Side-chain requirements of a nanobody directed at a Pandoraea Knr4/Smi1-like protein

A surface that mixes charged and nonpolar groups poses a chemical problem: a binder must cover the nonpolar ones without stripping water from charges it cannot compensate. The site examined here, on a Knr4/Smi1-like domain-containing protein from Pandoraea, was of this kind, with carboxylates and an arginine lying among aromatic and aliphatic side chains, mostly on strands and loops.

Target sequence: MANIDWTSYGIAQGESASEDAIAALEQRLGYPLPPAYVDLARFCNGASPEISEFRVADFATCISDFFEISTTPDLFTVLWYLRPQAMNLPSQFVPIARDPIGGMILLNYETIPPTVEFLDQATGKIHFVSSSFESFVTNWHE

Starting nanobody sequence: QVQLQESGGGLVQAGGSLRLSCAASGSIIRNNAMGWYRQAPGKQREFVAISYRRLRRSAGSVKGRFTISRDNAKNTVYLQMNSLEPEDTAVYYCNVEIRFINYWGQGTQVTVSA

The two are predicted to dock like this:
């Protein structure tokens, strides 16, 4: 159970993702979303944390924006990036956020719960980041 | 109205240094990603460096030689380019992204002679 204080990462409470949108996304995926990720979307859909730096191999990056969980696909929603023409990724990958240069934070459903991975847009490489979404968030730093 | 003005380009011998500046209109750089990209003739525009919040990152090809910095009070982003090589010759573009929309300056030419 996630007991994350989102305001400690500089996320103010915002619009909540609707329960219908969360359920529709889980049904589309065929997998449950991580509880901490759902908690974030309920606290602030499309959050932009002020503190979210994390290590990727030999460099650091951060989150510029989480995609919104919404039933309408727009370029700032998860559904947009699940379209085959958007990312050209194997189906176990779910883009949930981006970094400031267009790299993608992914859930990898090769396992359940999914791991967190990073697609480096400059190289096209996918890197392992964390064993779970909750661990990913709790390792965020300034 | 987002306006970006690059300056500081020019001709320099290999091994030299240049400092590029990008002045932005309004107070928009504090909370937005500001970056440098470059495009050599016949090539695609490629990432050089990004500044976002406390993150400062350069592309692998220029790591250790190019450093991005910003001055929020002046709404200005800088690219310090050291140990320049002929393959760094390109037009350098300043970029800001606001709400998933990318804005670009007109570019400044950097030419590195052997």
């Amino acid at each position: 159970m996630a007991n994350i204080d989102w305001t400690s990462y500089g996320i103010a409470q915002g619009e909540s993702a609707s329960e219908d949108a969360i359920a529709a996304l889980e049904q589309r995926l065929g997998y449950p979303l991580p509880p901490a990720y759902v908690d974030l979307a309920r606290f602030c859909n499309g959050a932009s944390p002020e503190i979210s730096e994390f290590r990727v191999a030999d460099f650091a990056t951060c989150i510029s924006d989480f995609f919104e969980i919404s039933t309408t696909p727009d370029l700032f929603t998860v559904l947009w990036y699940l379209r085959p023409q958007a990312m050209n990724l194997p189906s176990q990958f779910v883009p949930i956020a981006r970094d400031p240069i267009g790299g993608m934070i992914l859930l990898n459903y090769e396992t359940i719960p999914p791991t967190v991975e990073f697609l480096d847009q400059a190289t096209g490489k996918i890197h392992f980041v964390s064993s779970s979404f909750e661990s990913f968030v709790t390792n965020w730093h300034e | 109205q987002v306006q970006l003005q690059e300056s500081g380009g020019g001709l320099v011998q290999a091994g030299g240094s240049l400092r590029l500046s990008c002045a932005a209109s309004g107070s928009i750089i504090r909370n937005n990603a500001m970056g440098w990209y470059r495009q050599a003739p016949g090539k695609q525009r490629e990432f050089v460096a990004i500044s976002y919040r406390r993150l400062r990152r350069s592309a692998g090809s220029v790591k250790g030689r190019f450093t991005i910095s910003r001055d929020n009070a002046k709404n200005t982003v800088y690219l310090q380019m050291n140990s320049l090589e002929p393959e760094d010759t390109a037009v350098y573009y300043c970029n800001v992204e606001i709400r998933f929309i990318n804005y670009w300056g007109q570019g400044t030419q950097v030419t590195v002679s052997a």

All structures and outcomes were computed predictions, and none was confirmed by experiment. Residues were numbered sequentially along each chain, not by an antibody scheme. Each design was compared with its parent, the best design up to that point.

In the starting model, the binder's second complementarity-determining region (CDR2) lay across the target segment from Phe59 to Ser64 and its neighbouring loops. CDR3 met the surface around target Arg98, which formed a salt bridge with binder Glu97, while framework Phe47 rested against target Ile101.

1. Tyr52His altered a CDR2 tyrosine that lay against target Cys62, Ser64 and Pro100. Predicted affinity fell, and the parent was kept. Histidine no longer reached Ser64, and a salt bridge between binder Arg57 and target Asp120 also disappeared. The smaller, more polar ring probably covered this surface less well.

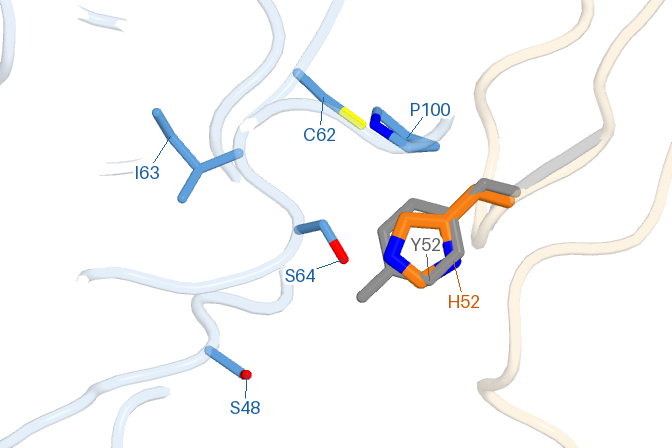
Tyr52His beside target Ser48, Cys62, Ser64 and Pro100, with the old side chain gray, the new one orange and target residues blue. Here and below, any dashes link polar atoms that lie close in one sampled model; only those that persist from model to model count as bonds in the text.

2. Phe100Met replaced the CDR3 ring that touched target Asp65, Phe67, Leu75, Phe76 and Arg98. Computed binding was essentially unchanged, so the parent remained. Methionine kept Leu75, Phe76 and Arg98 but gave up Asp65 and Phe67, suggesting that a long, flexible nonpolar chain could supply much of the useful packing.

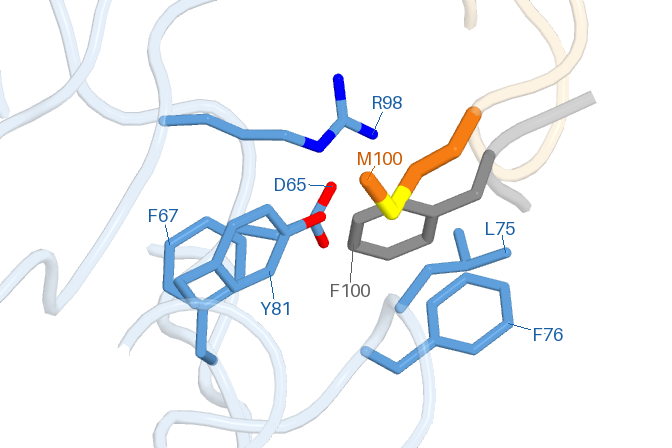
Phe100Met among target Asp65, Phe67, Leu75, Phe76 and Arg98.

3. Phe100Tyr added a hydroxyl to the same ring, whose neighbours included the charged target residues Asp65 and Arg98. Predicted affinity rose, and this design became the parent. Tyrosine preserved the phenylalanine's packing and formed hydrogen bonds to both charged residues. The gain plausibly came from satisfying polar groups at the edge of a hydrophobic patch.

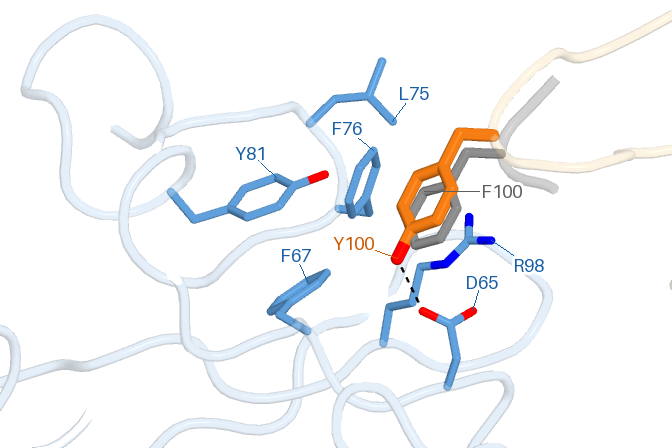
Phe100Tyr with target Asp65, Phe67, Phe76 and Arg98.

4. Tyr100His exchanged that phenol, with its packing and its hydrogen bonds to target Asp65 and Arg98, for an imidazole. The design ranked worse and was set aside. Histidine bonded to the same partners but lost target Phe67. Hydrogen bonding alone apparently could not make up for a smaller, less hydrophobic ring.

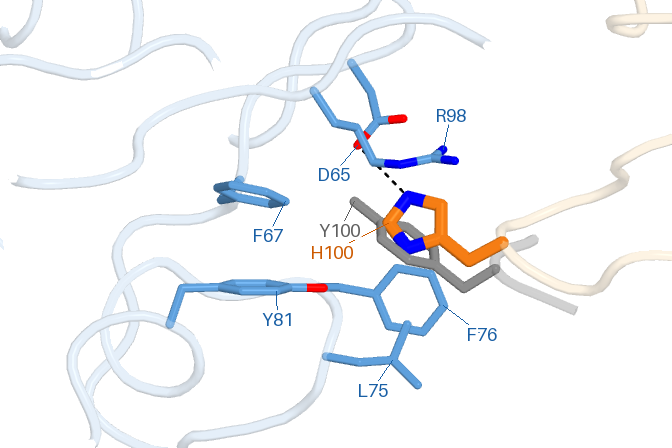
Tyr100His with target Asp65, Phe67, Phe76 and Arg98.

5. Tyr52Asn/Arg54Asp/Tyr100Ile changed both binder loops. Tyr52 had lain on target Cys62, Ser64 and Pro100, binder Arg54 had only grazed target Glu142, and binder Tyr100 had occupied the patch beside target Arg98. Computed binding went down sharply, and the parent stood. The nanobody could no longer be placed reliably, so its contacts could not be read, and this design alone did not identify the mutation responsible.

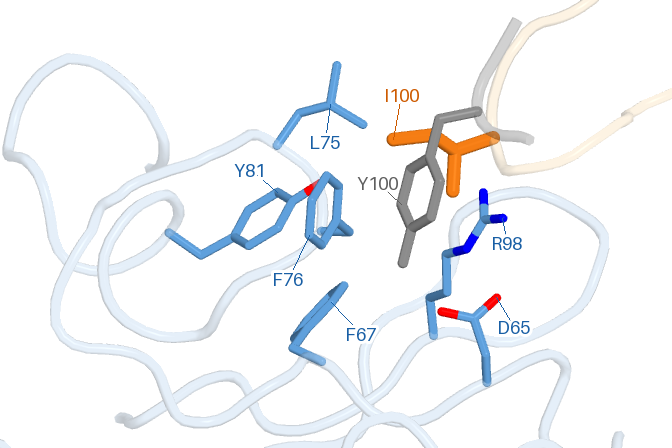
Tyr100Ile, overlaid on the parent's pose, near target Asp65, Phe76 and Arg98.

6. Ile50Lys put a charge at a CDR2 position that rested against target Ile101. The modelled interaction became much weaker, and isoleucine was retained. Lysine still touched Ile101, although framework Lys63 lost its hydrogen bond to the backbone of target Asp58. These modest changes hardly explained so large a fall; the cost of desolvating an ammonium group beside a nonpolar surface may have contributed.

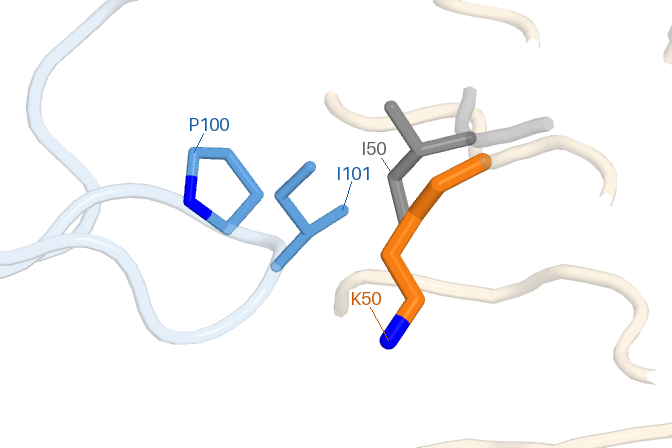
Ile50Lys next to target Pro100 and Ile101.

7. Tyr100Glu substituted a carboxylate for the ring that spanned target Asp65, Phe67, Leu75, Phe76 and Arg98. Predicted affinity decreased greatly, leaving the parent in place. Glutamate formed a salt bridge with Arg98 but otherwise touched only Phe76. The ion pair probably could not repay the lost packing, and nearby Asp65 may have repelled the new charge.

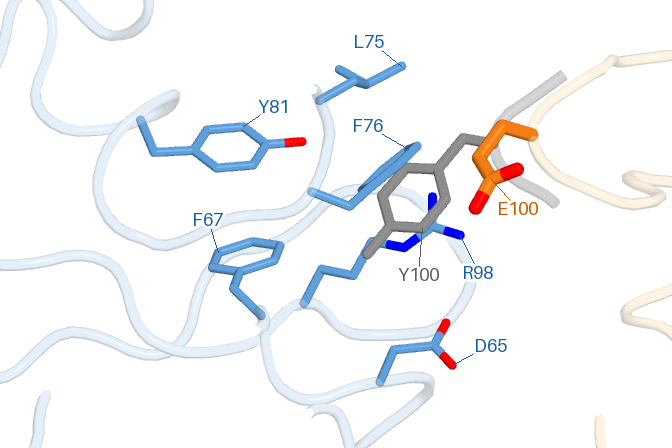
Tyr100Glu with target Asp65, Leu75, Phe76 and Arg98.

8. Arg54Phe replaced the CDR2 arginine that made only marginal contact with target Glu142. The design ranked about level with the parent and was not adopted. The phenyl ring settled against Glu142, a contact that seemed to offer no net advantage.

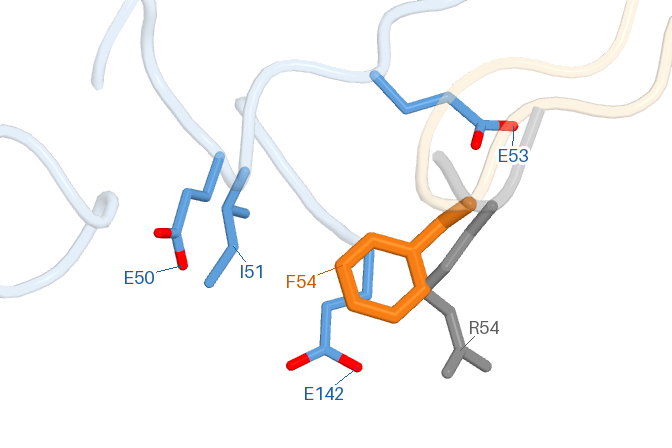
Arg54Phe near target Glu50, Ile51, Glu53 and Glu142.

9. Arg54His placed a smaller, polar ring at the same position on the fringe of target Glu142. Predicted affinity held steady, and arginine stayed. Histidine merely brushed target Glu53 and Glu142. Together with the previous design, this suggested that the position contributed little, despite its acidic surroundings.

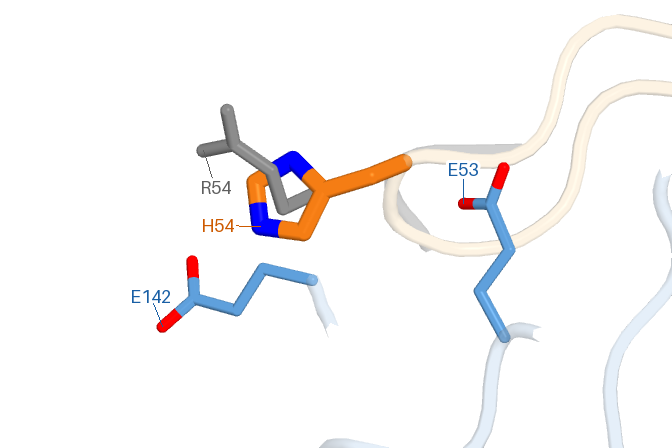
Arg54His near target Glu53 and Glu142.

10. Tyr52Asn, now made alone, exchanged the ring lying on target Cys62, Ser64 and Pro100 for a short amide. The design ranked far worse and was discarded. No dependable binding orientation emerged, which suggested that the ring helped to seat CDR2. This mutation was thus sufficient for a collapse like that of design 5, although the other mutations there were not necessarily harmless.

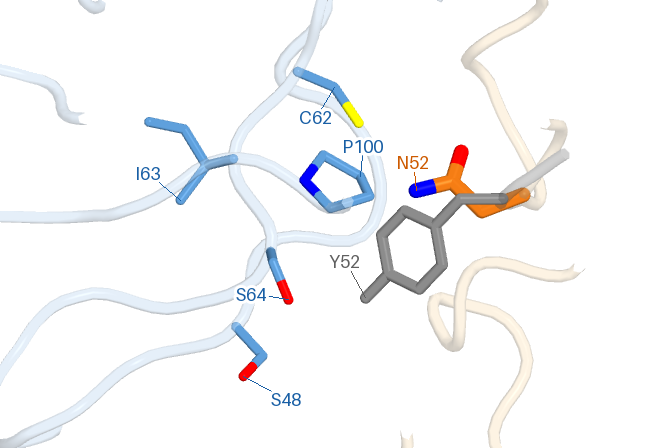
Tyr52Asn with target Ser48, Cys62, Ser64 and Pro100.

11. Arg53Thr shortened a CDR2 residue that lay against target Glu50 and hydrogen-bonded to target Ser48 and the backbone of Pro49. Computed binding went down steeply, and the parent was kept. Threonine made no persistent contact, and a new hydrogen bond from binder Tyr52 to the backbone of target Ser64 did not compensate. Engaging this target loop probably depended on arginine's length and hydrogen-bond donors.

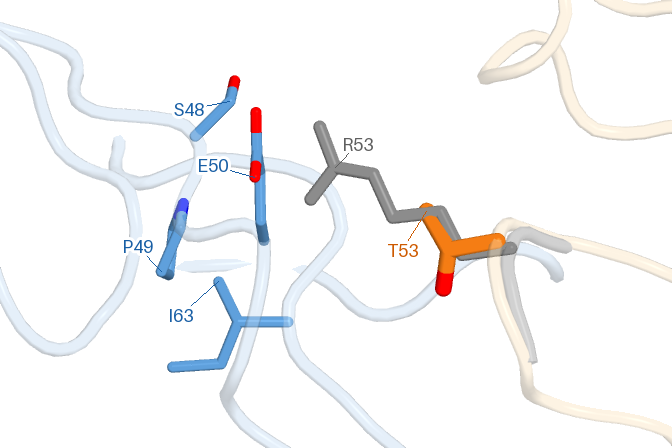
Arg53Thr beside target Ser48, Pro49, Glu50 and Ile63.

12. Asn31Ser/Leu55Phe/Ile98Val altered each of the CDRs. Of the original residues, only Leu55 had touched the target consistently, at Ala60, Thr61 and Cys62. Predicted affinity increased, and all three mutations were carried forward. Binder Phe55 kept those contacts and reached target Glu53, while binder Ser31 and Val98 made no lasting contact. Elsewhere, binder Arg30 gained a salt bridge to target Glu50, and binder Tyr52 gained hydrogen bonds to target Ser48 and the Ser64 backbone. Binder Arg57 lost its salt bridges to target Asp99 and Asp120, and framework Lys63 its bond to target Asp58. The larger ring may have covered the strand better and shifted the fit, but no mutation could be credited individually.

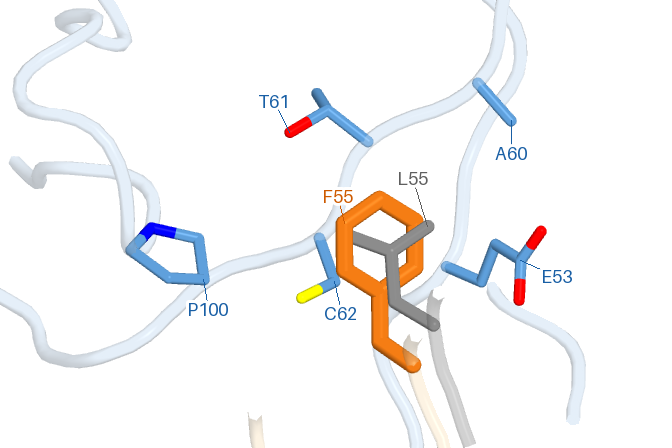
Leu55Phe with target Glu53, Ala60, Thr61 and Cys62.

13. Ile29Ser put a small polar residue at a CDR1 position with no stable target contact. The modelled interaction got stronger, making this design the new parent. Serine did not engage the target either, and binder Arg53 ceased to pack against target Glu50. The contacts did not explain the gain, though an effect on loop conformation was possible.

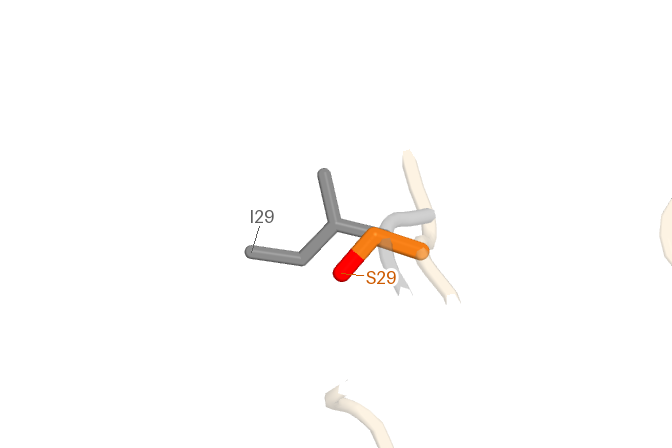
Ile29Ser, with no target residue close enough to be drawn.

14. Arg54Ser/Glu97Asp/Tyr100Phe altered a set of polar contacts. In this parent, binder Arg54 formed a salt bridge with target Glu142, binder Glu97 paired with target Arg98, and binder Tyr100 hydrogen-bonded to target Asp65 and Arg98. Computed binding stayed about the same, and the parent was retained. Aspartate preserved the Arg98 bridge and phenylalanine the packing, but serine lost contact. The hydroxyl's bonds disappeared, as did those from binder Tyr52 and Arg53 to target Ser48. Given design 3, either the hydroxyl mattered less in this background or the accompanying mutations offset its removal.

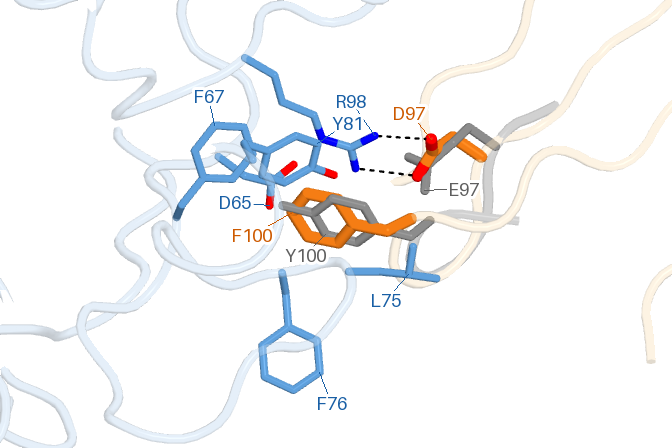
Tyr100Phe and Glu97Asp with target Asp65, Phe67, Phe76 and Arg98.

15. Arg30Lys/Tyr52Thr/Phe55Gln replaced the binder's salt-bridge partner for target Glu50 and both CDR2 rings adjoining target Cys62. Predicted affinity fell markedly, and none of the mutations was kept. The model gave no trustworthy placement for the nanobody. Losing Tyr52 was a plausible cause in view of design 10, but the effects could not be separated.

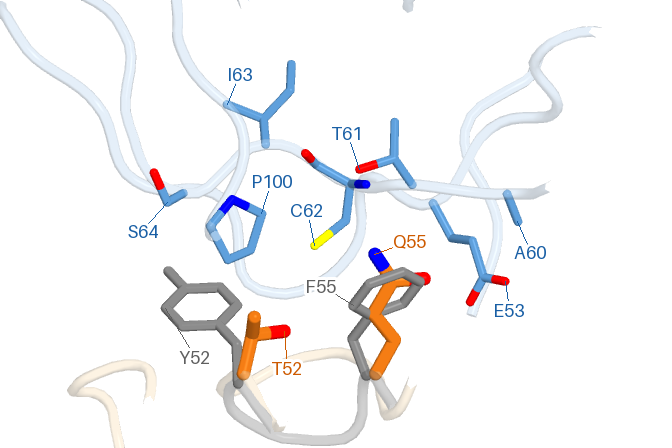
Phe55Gln and Tyr52Thr, overlaid on the parent's pose, near target Ala60, Cys62, Ser64 and Pro100.

16. Tyr100Val introduced a short, branched side chain where tyrosine had contacted target Asp65, Phe67, Leu75, Phe76 and Arg98. The modelled interaction weakened, so tyrosine stayed. Valine touched only Leu75 and Phe76 and made no hydrogen bonds to the target. It appeared compatible with the nonpolar part of the patch but too short to span the rest.

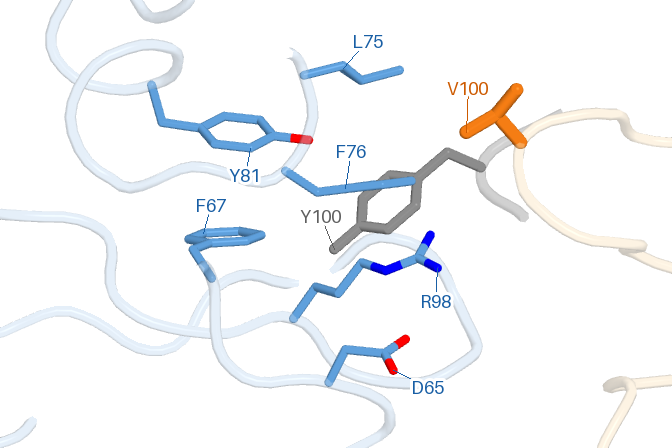
Tyr100Val among target Asp65, Leu75, Phe76 and Arg98.

17. Tyr52Asp replaced a ring that by now both covered target Cys62, Ser64 and Pro100 and hydrogen-bonded to Ser48 and the Ser64 backbone. The design ranked far below the parent and was dropped. Its position on the target was uncertain. Aspartate presumably sacrificed the packing while bringing negative charge to an already acidic site.

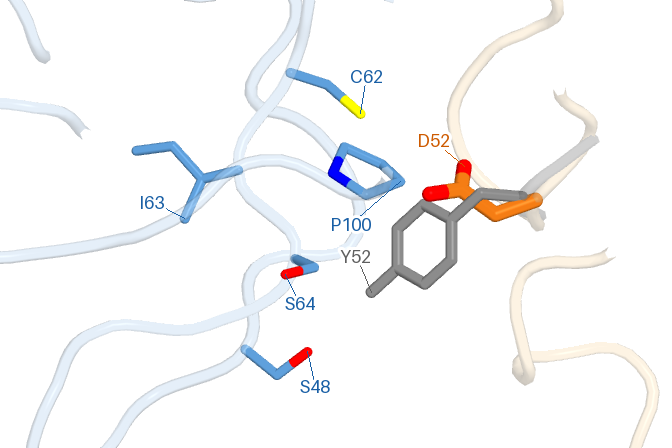
Tyr52Asp, overlaid on the parent's pose, near target Ser48, Cys62, Ser64 and Pro100.

18. Tyr52Val/Phe55Val/Arg57Met substituted nonaromatic, nonpolar residues for both rings beside target Cys62 and for an arginine that lay on target Phe59 and bonded to the Ala60 backbone. Computed binding went down by a wide margin, and the parent remained. No reliable complex was predicted. Hydrophobic character alone seemed insufficient along this stretch, although the share of each mutation was unknown.

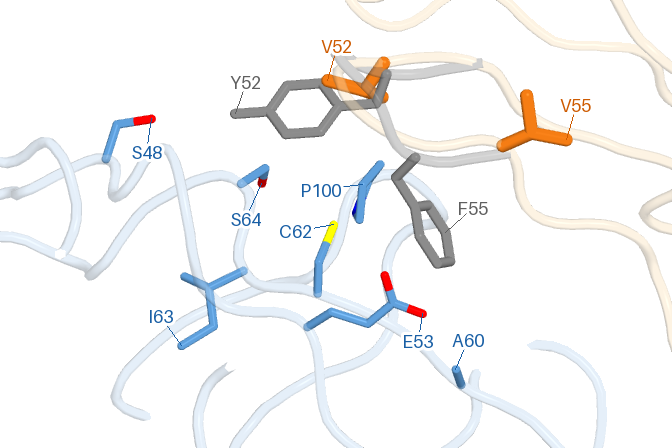
Tyr52Val and Phe55Val, overlaid on the parent's pose, near target Glu53, Ala60, Cys62 and Ser64.

The best design overall was design 13, which carried Ile29Ser/Asn31Ser/Leu55Phe/Ile98Val/Phe100Tyr. It ranked far better than the starting nanobody, and its interface was predicted with confidence.

Final nanobody sequence: QVQLQESGGGLVQAGGSLRLSCAASGSISRSNAMGWYRQAPGKQREFVAISYRRFRRSAGSVKGRFTISRDNAKNTVYLQMNSLEPEDTAVYYCNVEVRYINYWGQGTQVTVSA

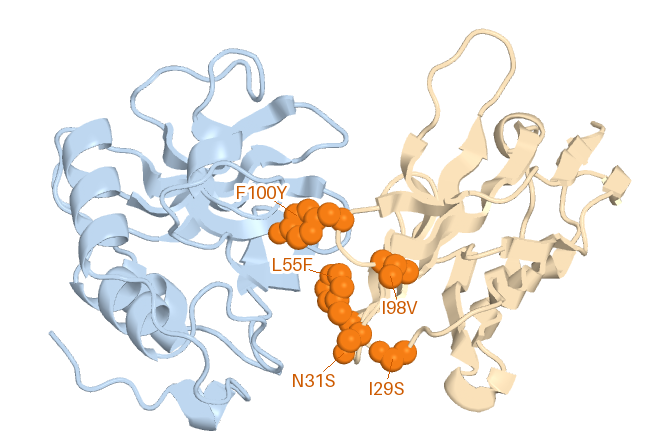
The final complex, with the target pale blue, the binder pale orange and side chains that differ from the start shown as orange spheres.

The predictions favoured an interface carried by CDR2 and by position 100 of CDR3. In CDR2 they preferred tyrosine at 52, over target Cys62, Ser64 and Pro100; a long hydrogen-bond donor, arginine, at 53, reaching target Ser48 to Glu50; and nonpolar isoleucine at 50, against target Ile101. Phenylalanine at binder position 55 was supported only as part of a combination. At binder position 100 they favoured a large, mostly nonpolar side chain, preferably tyrosine, which could also bond to target Asp65 and Arg98, although its advantage over phenylalanine was not evident in every design. Binder Arg30 and Glu97 supplied complementary charges whose value was not isolated, position 54 tolerated varied residues, and serine was preferred to isoleucine at 29 without a direct contact. The changes to avoid in the binder, by these predictions, were smaller side chains at 52 or 53, a positive charge at 50, and a short, strongly polar or, above all, acidic residue at 100.